The target is a LysR family transcriptional regulator from Pseudomonadota, possibly a single domain of it.

Target sequence: MPASRIPSLNWLRVFEAAAQTESFARAAERLNMSAAAVSQQIKALESHLGRELFTREAKRVVLTEVGRSFLPAVQQSLYSVETTAAALFGTR

Starting nanobody (VHH), numbered sequentially along the chain: QVQLQESGGGLVQAGGSLRLSCAASRSVITFLFNNWYRQPPGMQRELVATIDIGGNTNYADSVKGRFTISRDRARNTVYLQMNSLKPEDTGVYYCNAIRRDFITSEDYEYWGQGTQVTVSS

A model of the two together, with the target as the first chain:
């Protein structure tokens, strides 16, 4: 069986920001990215996973059921890497 | 801003059970940690139970085997099931949560107002 390919960390970071802000525009602002770049990275992540993580309803960004289930795993992974790096290297 | 609200406290006889609930005001917030603390009369607040973002739990030795922390993400609610209660479990129980802003790496801590649990002999 082929091994699963892990998604780009940048895609996961953008996903997390979009989920927390509930807006691609607000996520873009906070990440210092264009809204087009945020949208492209979310689409790339969804394509890689084969499932949609957001829906667009009346100009709202809403997590799908799968997106809601995935978000904690993403946050746990980001937290683990960030805190371990800080503990080992004394930096961000 | 996130607000936490405890409920389920009260008076119960030793050997009894209570289930505490801690409801969060925003449905899209995922917490790194959800905690239950208690403050017995005349004592400092102490950690009772914790559940992390991955679902791993830890308990104070004094409550292991009797208390269970759990989480319902759909309802934004964390529970503390307290069985085989003892008079020593009397105190004000507080829920606590830690949220991380992963863009700034800043942590935010939230506390509920507390709910009284009284265990009589």

Every structure here is computed, and every verdict on binding comes from a prediction about the interface rather than from a measurement.

## Design 1: Asp101→Gly

Introduced into the starting binder, Asp101→Gly is a large setback for predicted binding. Asp101, in the binder's CDR3, forms a salt bridge with Arg30 on a target helix. With glycine there, the binder can no longer be placed on the target with confidence. Glycine removes the negative charge and makes the backbone more flexible, and either change could unsettle the loop. The starting sequence remains the working design, the one on which the next substitution is made.

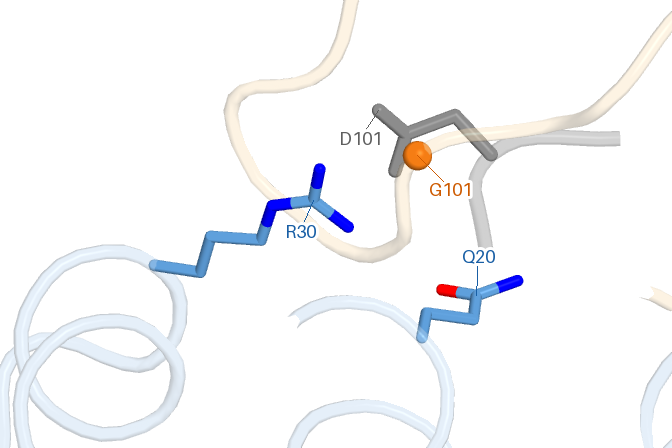
Asp101→Gly is shown near target Gln20 and Arg30, with the old side chain in gray, the new one in orange and the target's residues in blue. Only one of the repeated predictions is pictured each time, with dashes for its possible hydrogen bonds; the discussion ignores those that don't recur across predictions.

## Design 2: Ile29→Met

The predicted grip of the Ile29→Met variant on the target neither tightens nor loosens. Ile29, in CDR1, has no consistent contact with the target. Methionine is longer and more flexible and just grazes target Gln20, while the binder's Arg26 gains a hydrogen bond to the backbone of that glutamine. These additions seem too marginal to matter, and the working design is unchanged.

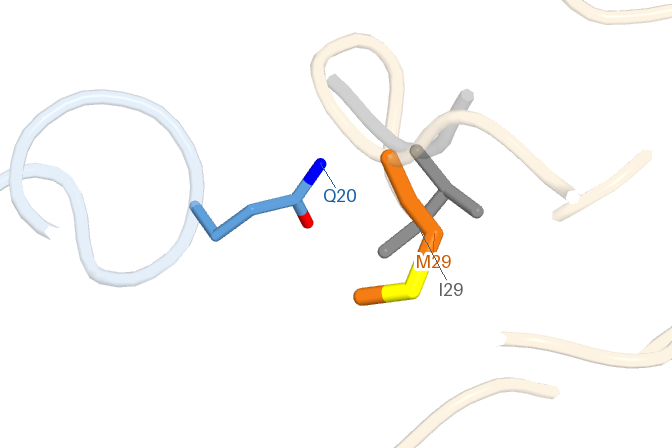
Ile29→Met is shown beside target Gln20.

## Design 3: Arg26→Glu

Introduced into the working design, Arg26→Glu produces a loss in predicted binding. Arg26, in CDR1, lightly brushes target Gln20 and Glu22, and the glutamate keeps neither contact. The likely reason is charge: a positive side chain suits the neighborhood of Glu22, whereas a negative one would be repelled. Even a residue at the rim of an interface can matter in this way. Arg26 stays.

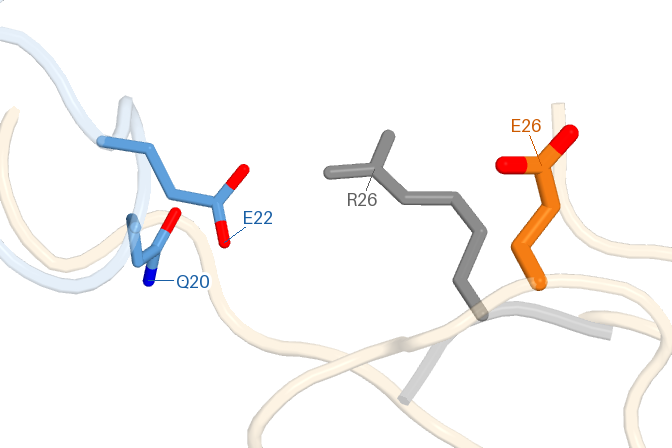
Arg26→Glu is shown with target Gln20 and Glu22.

## Design 4: Arg100→His

With Arg100→His present, the binder's hold on the target is expected to stay about the same. Arg100, in CDR3, lies against target Tyr79 and forms a salt bridge with Glu82. Histidine lies against both and trades the salt bridge for a hydrogen bond, while the binder's Ile103 loses touch with target Ala17. The position apparently does not need a full positive charge if its side chain can still meet the tyrosine and hydrogen-bond to the glutamate. The working design keeps arginine.

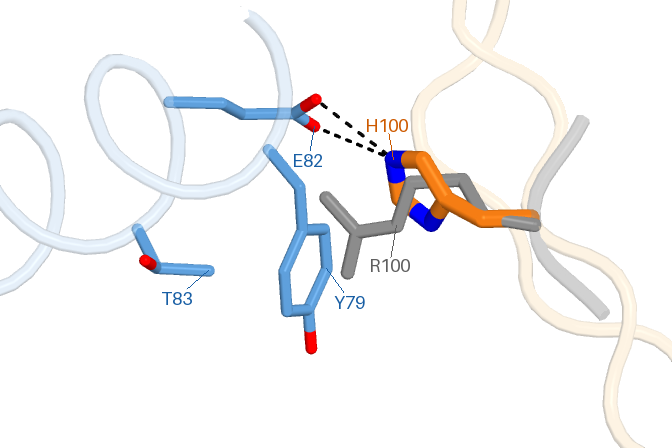
Arg100→His is shown with target Tyr79, Glu82 and Thr83.

## Design 5: Ile53→Val

In this binder, Ile53→Val is a neutral change for predicted binding. Ile53, in CDR2, rests on Pro72, Gln75 and Gln76 along a target helix. Valine, shorter by one carbon, still reaches Pro72 and Gln76 but gives up Gln75, and the contact between binder Ile103 and target Ala17 again disappears. A slightly smaller branched hydrophobic residue seems to cover this surface adequately. It brings no gain, so isoleucine remains.

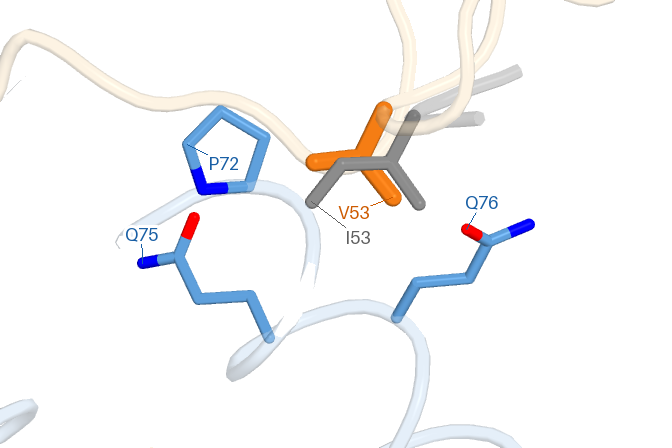
Ile53→Val is shown with target Pro72, Gln75 and Gln76.

## Design 6: Ile29→Met/Thr30→Asn/Arg100→His

The predicted grip of the Ile29→Met/Thr30→Asn/Arg100→His variant on the target tightens. In CDR1, Thr30 touches target Pro72 and Gln75 and hydrogen-bonds to the latter. Asn30 leaves Pro72 but keeps both the contact and the bond with Gln75, a natural pairing since each amide can donate and accept hydrogen bonds. Met29 grazes Gln20, His100 sits against Tyr79 and hydrogen-bonds to Glu82, and Ile103 no longer reaches target Ala17.

Met29 and His100 are each neutral alone, which makes it tempting to credit Asn30. But Asn30 has not been tested alone, and the gain may depend on the combination. All three substitutions are carried forward as the new working design.

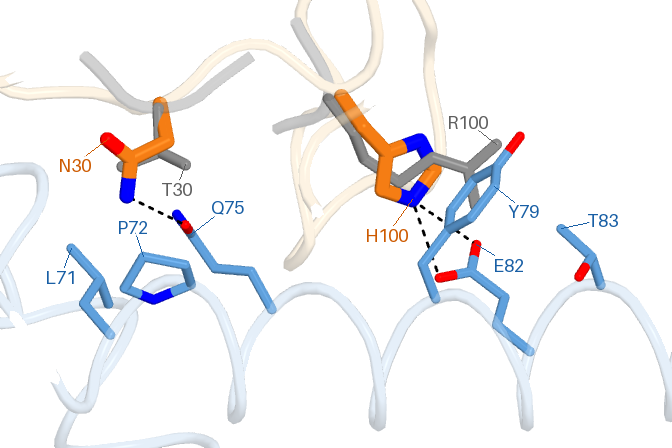
Thr30→Asn and Arg100→His are shown with target Leu71, Pro72, Gln75, Tyr79, Glu82 and Thr83.

## Design 7: Asn30→Pro/Ile53→Lys/Ser105→Tyr

Introduced into the working design, Asn30→Pro/Ile53→Lys/Ser105→Tyr produces a large loss in predicted binding. Beforehand, Asn30 hydrogen-bonds to target Gln75, Ile53 rests on Gln75 and Gln76, and Ser105 in CDR3 hydrogen-bonds to Glu82. The variant has no reliable modelled position on the target. Proline cannot make the asparagine's side-chain bond, lysine puts a charge where a hydrophobic group sat, and tyrosine is far bulkier than serine. Any of these could be responsible, and none is kept.

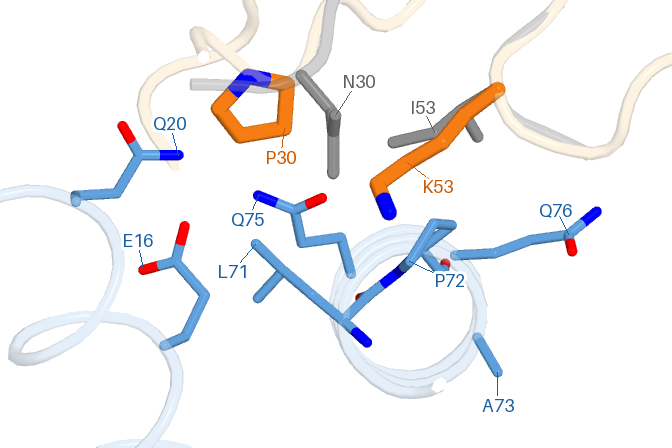
Asn30→Pro and Ile53→Lys are shown with the variant laid onto the earlier design's pose, near target Glu16, Gln20, Leu71, Pro72, Gln75 and Gln76.

## Design 8: Phe102→Met

With Phe102→Met present, the binder's hold on the target is expected to loosen sharply. Phe102, in CDR3, nestles among target Glu16, Gln75, Leu78 and Tyr79, bridging helical segments far apart in sequence. With methionine, no dependable bound arrangement emerges. Methionine is also hydrophobic, so the result suggests that the site needs something more, perhaps the broad, rigid face of the phenyl ring. Phe102 is retained.

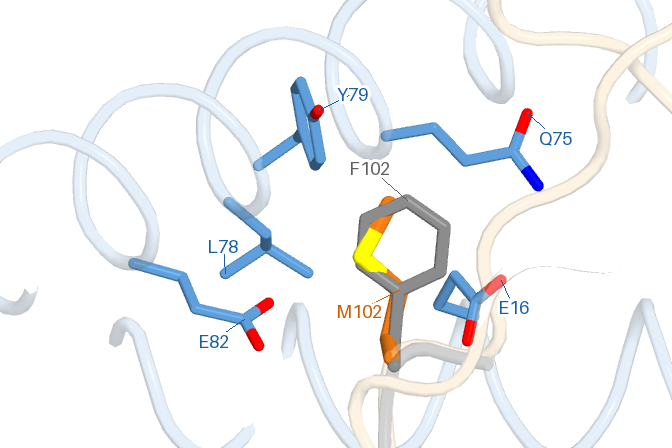
Phe102→Met is shown among target Glu16, Gln75, Leu78, Tyr79 and Glu82.

## Design 9: Asn58→Lys

Introduced into this binder, Asn58→Lys is an improvement for predicted binding. Position 58 lies in CDR2, and neither asparagine nor lysine makes a lasting contact with the target, so the contacts do not explain the gain. An indirect effect of the added charge, or a shift in how the loop sits, is possible but unproven. Lys58 joins Met29, Asn30 and His100 in the working design.

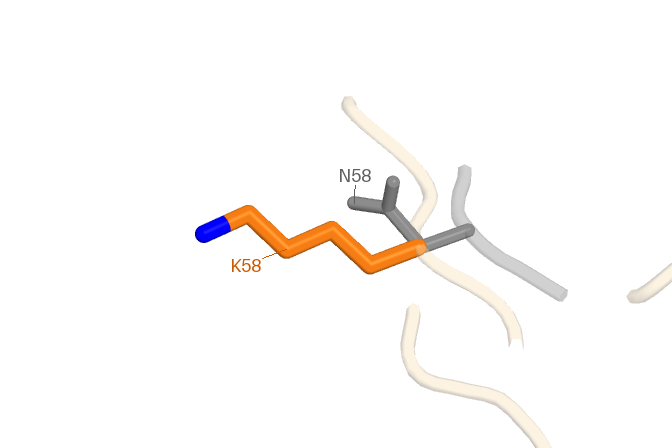
Asn58→Lys is shown with no target residue close enough to be drawn.

## Design 10: Gly54→Leu

The predicted grip of the Gly54→Leu variant on the target loosens. Gly54, in CDR2, only skims target Gln76. Leucine makes fuller contact with that glutamine, but the binder's Asn30 loses its close fit against Gln75. A side chain here may nudge the binder off its seat on the helix, or the loop may need a backbone shape that glycine adopts most easily. Filling a gap can evidently cost more than it gains, and Gly54 stays.

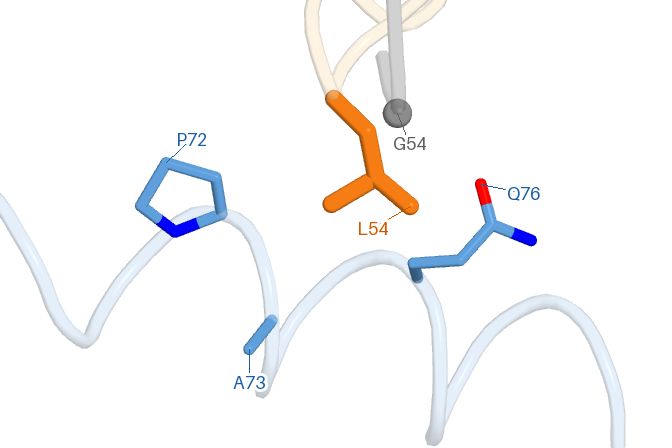
Gly54→Leu is shown with target Pro72, Ala73 and Gln76.

## Design 11: Asp52→Asn/Gly54→Leu/Glu109→Asp

In the working design, Asp52→Asn/Gly54→Leu/Glu109→Asp produces a loss in predicted binding. Leu54 again presses against target Gln76. Position 52 in CDR2 and position 109 in CDR3 have no regular contact with the target before or after. Since Gly54→Leu is a setback by itself, the simplest reading is that it is one here too, and that the two conservative changes fail to compensate. All three are dropped.

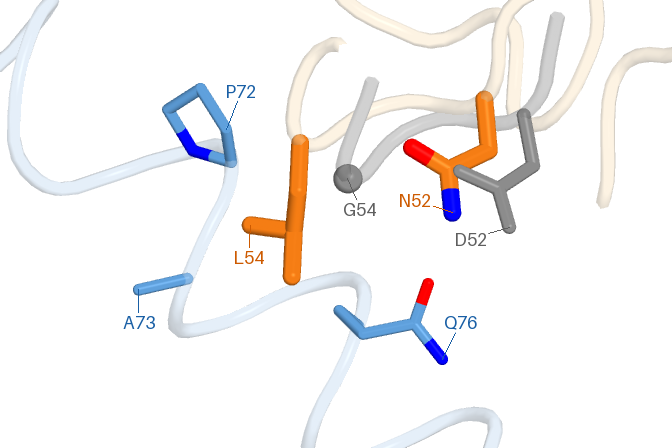
Gly54→Leu and Asp52→Asn are shown with target Pro72, Ala73 and Gln76.

## Design 12: Ile103→Val

With Ile103→Val present, the binder's hold on the target is expected to remain much as it is. Ile103, in CDR3, leans on target Arg30 and Leu31, and the shorter valine reaches only Arg30. The Leu31 contact therefore seems to contribute little. As at position 53, trimming isoleucine to valine is tolerated without being rewarded, and the working design keeps Ile103.

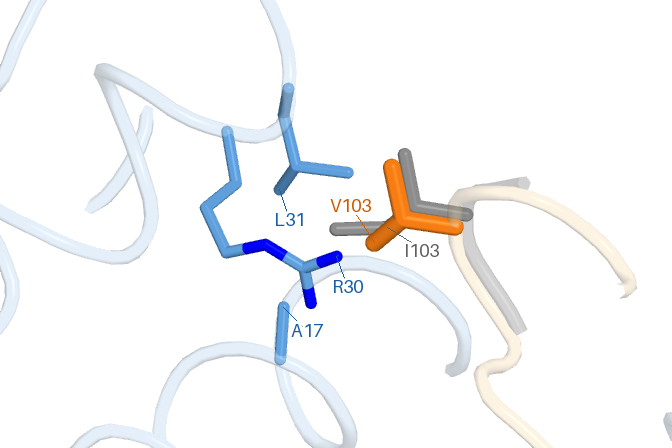
Ile103→Val is shown with target Ala17, Arg30 and Leu31.

## Design 13: Leu32→Met/Gly54→Val/Asp101→Asn

Introduced into this binder, Leu32→Met/Gly54→Val/Asp101→Asn is a large setback for predicted binding. Some contacts actually grow. In CDR1, Met32 keeps the leucine's contact with target Tyr79 and adds Gln75, and the neighboring Phe33 now meets Tyr79. Val54 lies against Pro72 and Gln76. However, Asn101 loses the salt bridge to target Arg30 and has no stable contact in its place, Met29 comes away from Gln20, and Asn30 loses its hydrogen bond to Gln75.

Asparagine is nearly the shape of aspartate but uncharged, so the result fits the idea from design 1 that this charge matters. Gly54 is also replaced, though, and the blame cannot be divided. The working design is unchanged.

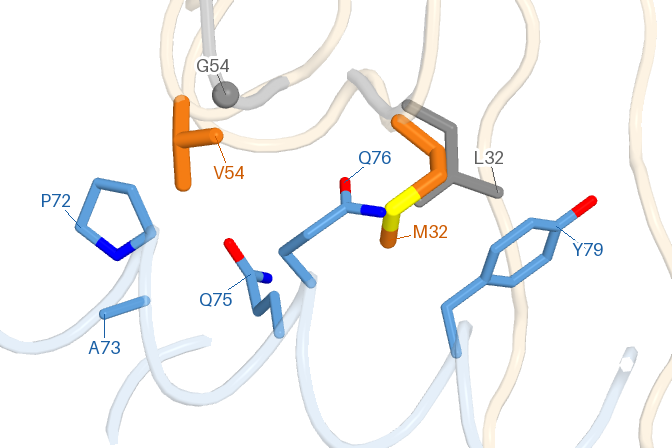
Leu32→Met and Gly54→Val are shown with target Pro72, Ala73, Gln75, Gln76 and Tyr79.

## Design 14: Met29→Val/Gly54→Ile/Ile103→Trp

The predicted grip of the Met29→Val/Gly54→Ile/Ile103→Trp variant on the target loosens greatly. In the current working design, Met29 is well engaged: its backbone hydrogen-bonds to target Gln20, and it lies among Gln20, the loop residue Glu22, the strand residue Leu63 and the helical Leu71. Gly54 skims Gln76, and Ile103 leans on Arg30 and Leu31. The variant yields no trustworthy complex. Valine may be too short to replace methionine, isoleucine adds bulk at position 54, and tryptophan may crowd target Arg30. These effects cannot be separated, and the set is discarded.

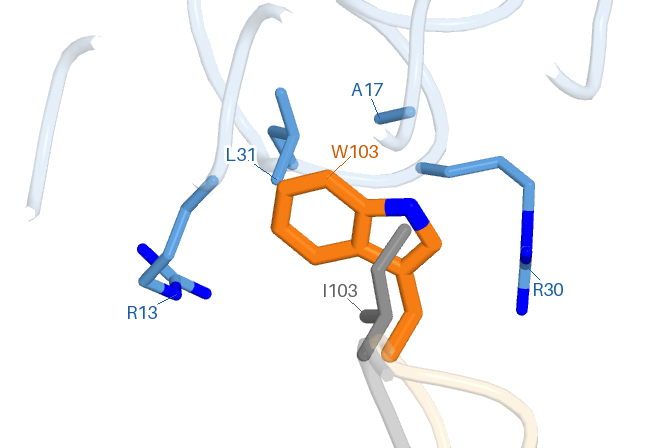
Ile103→Trp is shown with the variant laid onto the earlier design's pose, near target Arg13, Ala17, Arg30 and Leu31.

## Design 15: Asp107→Leu

Introduced into the working design, Asp107→Leu produces a large loss in predicted binding. Asp107, in CDR3, makes only glancing contact with target Tyr79, and leucine has no persistent contact at all. So small a difference does not account for the result. The aspartate may help shape the loop that presents Asp101 and Phe102, though this is conjecture. Asp107 is kept.

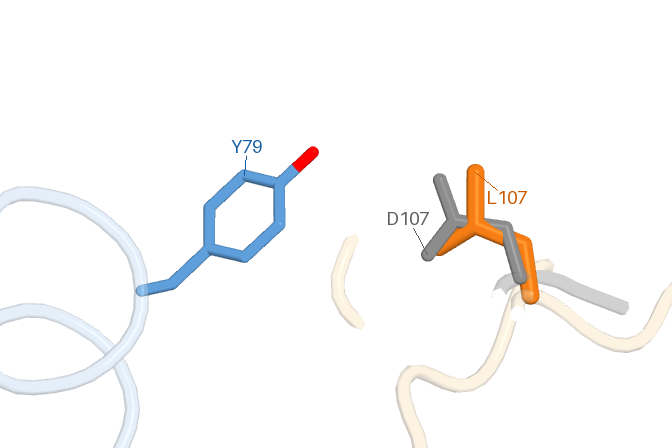
Asp107→Leu is shown near target Tyr79.

## Design 16: Phe102→His

With Phe102→His present, the binder's hold on the target is expected to weaken severely. The phenylalanine's fit among target Glu16, Gln75, Leu78 and Tyr79 gives way to a model in which the binder's placement is uncertain. Histidine offers a flat aromatic ring, but a smaller and more polar one. Read alongside design 8, this suggests that the site wants a ring and hydrophobic bulk together. Phe102 again stays.

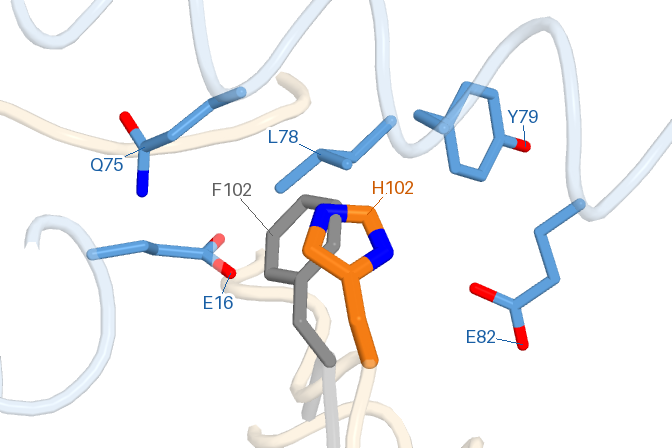
Phe102→His is shown among target Glu16, Gln75, Leu78, Tyr79 and Glu82.

## Design 17: Phe33→Tyr

In this binder, Phe33→Tyr is a neutral change for predicted binding. Neither ring at this CDR1 position engages the target consistently, so the added hydroxyl appears to find no partner there. The binder's Met29 loses its contact with target Gln20, at no evident cost. The working design keeps Phe33.

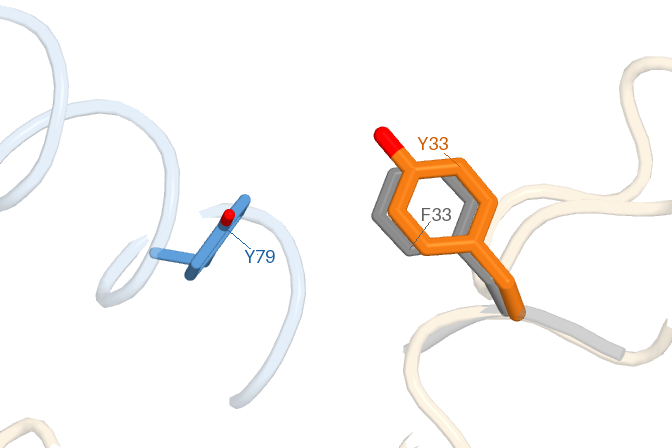
Phe33→Tyr is shown near target Tyr79.

## Design 18: Gly54→Lys

The predicted grip of the Gly54→Lys variant on the target loosens markedly. Lysine lies against target Gln76, which glycine only skims, and Met29 parts from Gln20. That lost contact is unlikely to be the whole explanation, since design 17 tolerates it. Hydrophobic and charged replacements at position 54 both fare poorly, pointing to limited room or a need for glycine's backbone freedom. The substitution is not kept.

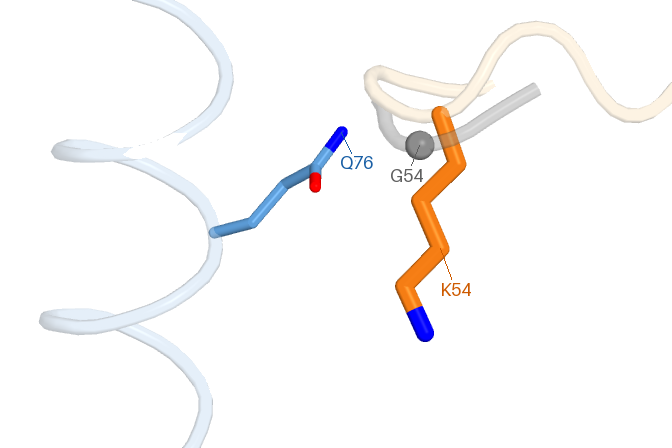
Gly54→Lys is shown beside target Gln76.

## What the predictions favor

The best design overall is design 9, which carries Ile29→Met/Thr30→Asn/Asn58→Lys/Arg100→His. It is predicted to bind far better than the starting nanobody, although its modelled interface is only moderately confident.

Final sequence: QVQLQESGGGLVQAGGSLRLSCAASRSVMNFLFNNWYRQPPGMQRELVATIDIGGNTKYADSVKGRFTISRDRARNTVYLQMNSLKPEDTGVYYCNAIRHDFITSEDYEYWGQGTQVTVSS

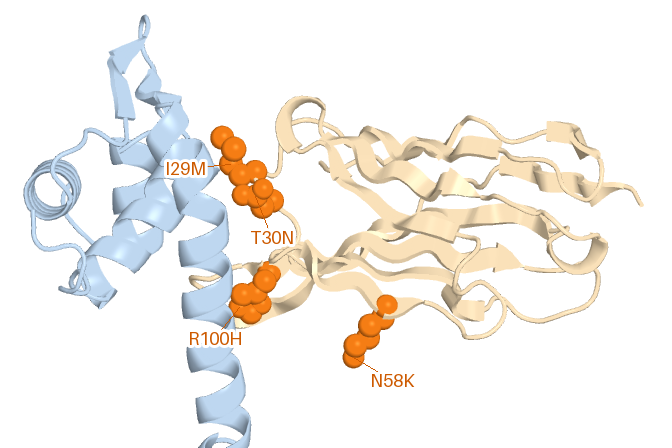
The whole final complex is shown with the target in pale blue, the binder in pale orange and the side chains that differ from the start as orange spheres.

The predictions favor a binder anchored by CDR3. They want phenylalanine at position 102, set among target Glu16, Gln75, Leu78 and Tyr79, and aspartate at 101 to pair with target Arg30. Position 100 accepts histidine or arginine, either of which meets Tyr79 and bonds to Glu82, a residue that also takes a hydrogen bond from the binder's Ser105. Isoleucine or valine serves at 103.

The rest of the binder extends the hold along the target's helical surface. Asn30 hydrogen-bonds to Gln75, Leu32 rests on Tyr79, a branched hydrophobic residue at 53 covers Pro72 and Gln76, and framework Arg73 also touches Pro72. Met29 reaches toward Gln20, Glu22, Leu63 and Leu71, although its benefit, like that of Asn30 and His100, appears only in combination. Lys58 is favored without any direct contact.

The predictions disfavor replacing Phe102 with a residue that is merely hydrophobic or merely aromatic, removing the charge at 101, placing glutamate at 26 near target Glu22, and exchanging Asp107 for leucine. They also favor leaving Gly54 alone, since every design that gives it a side chain has weaker predicted binding, even where that side chain adds contact with the target.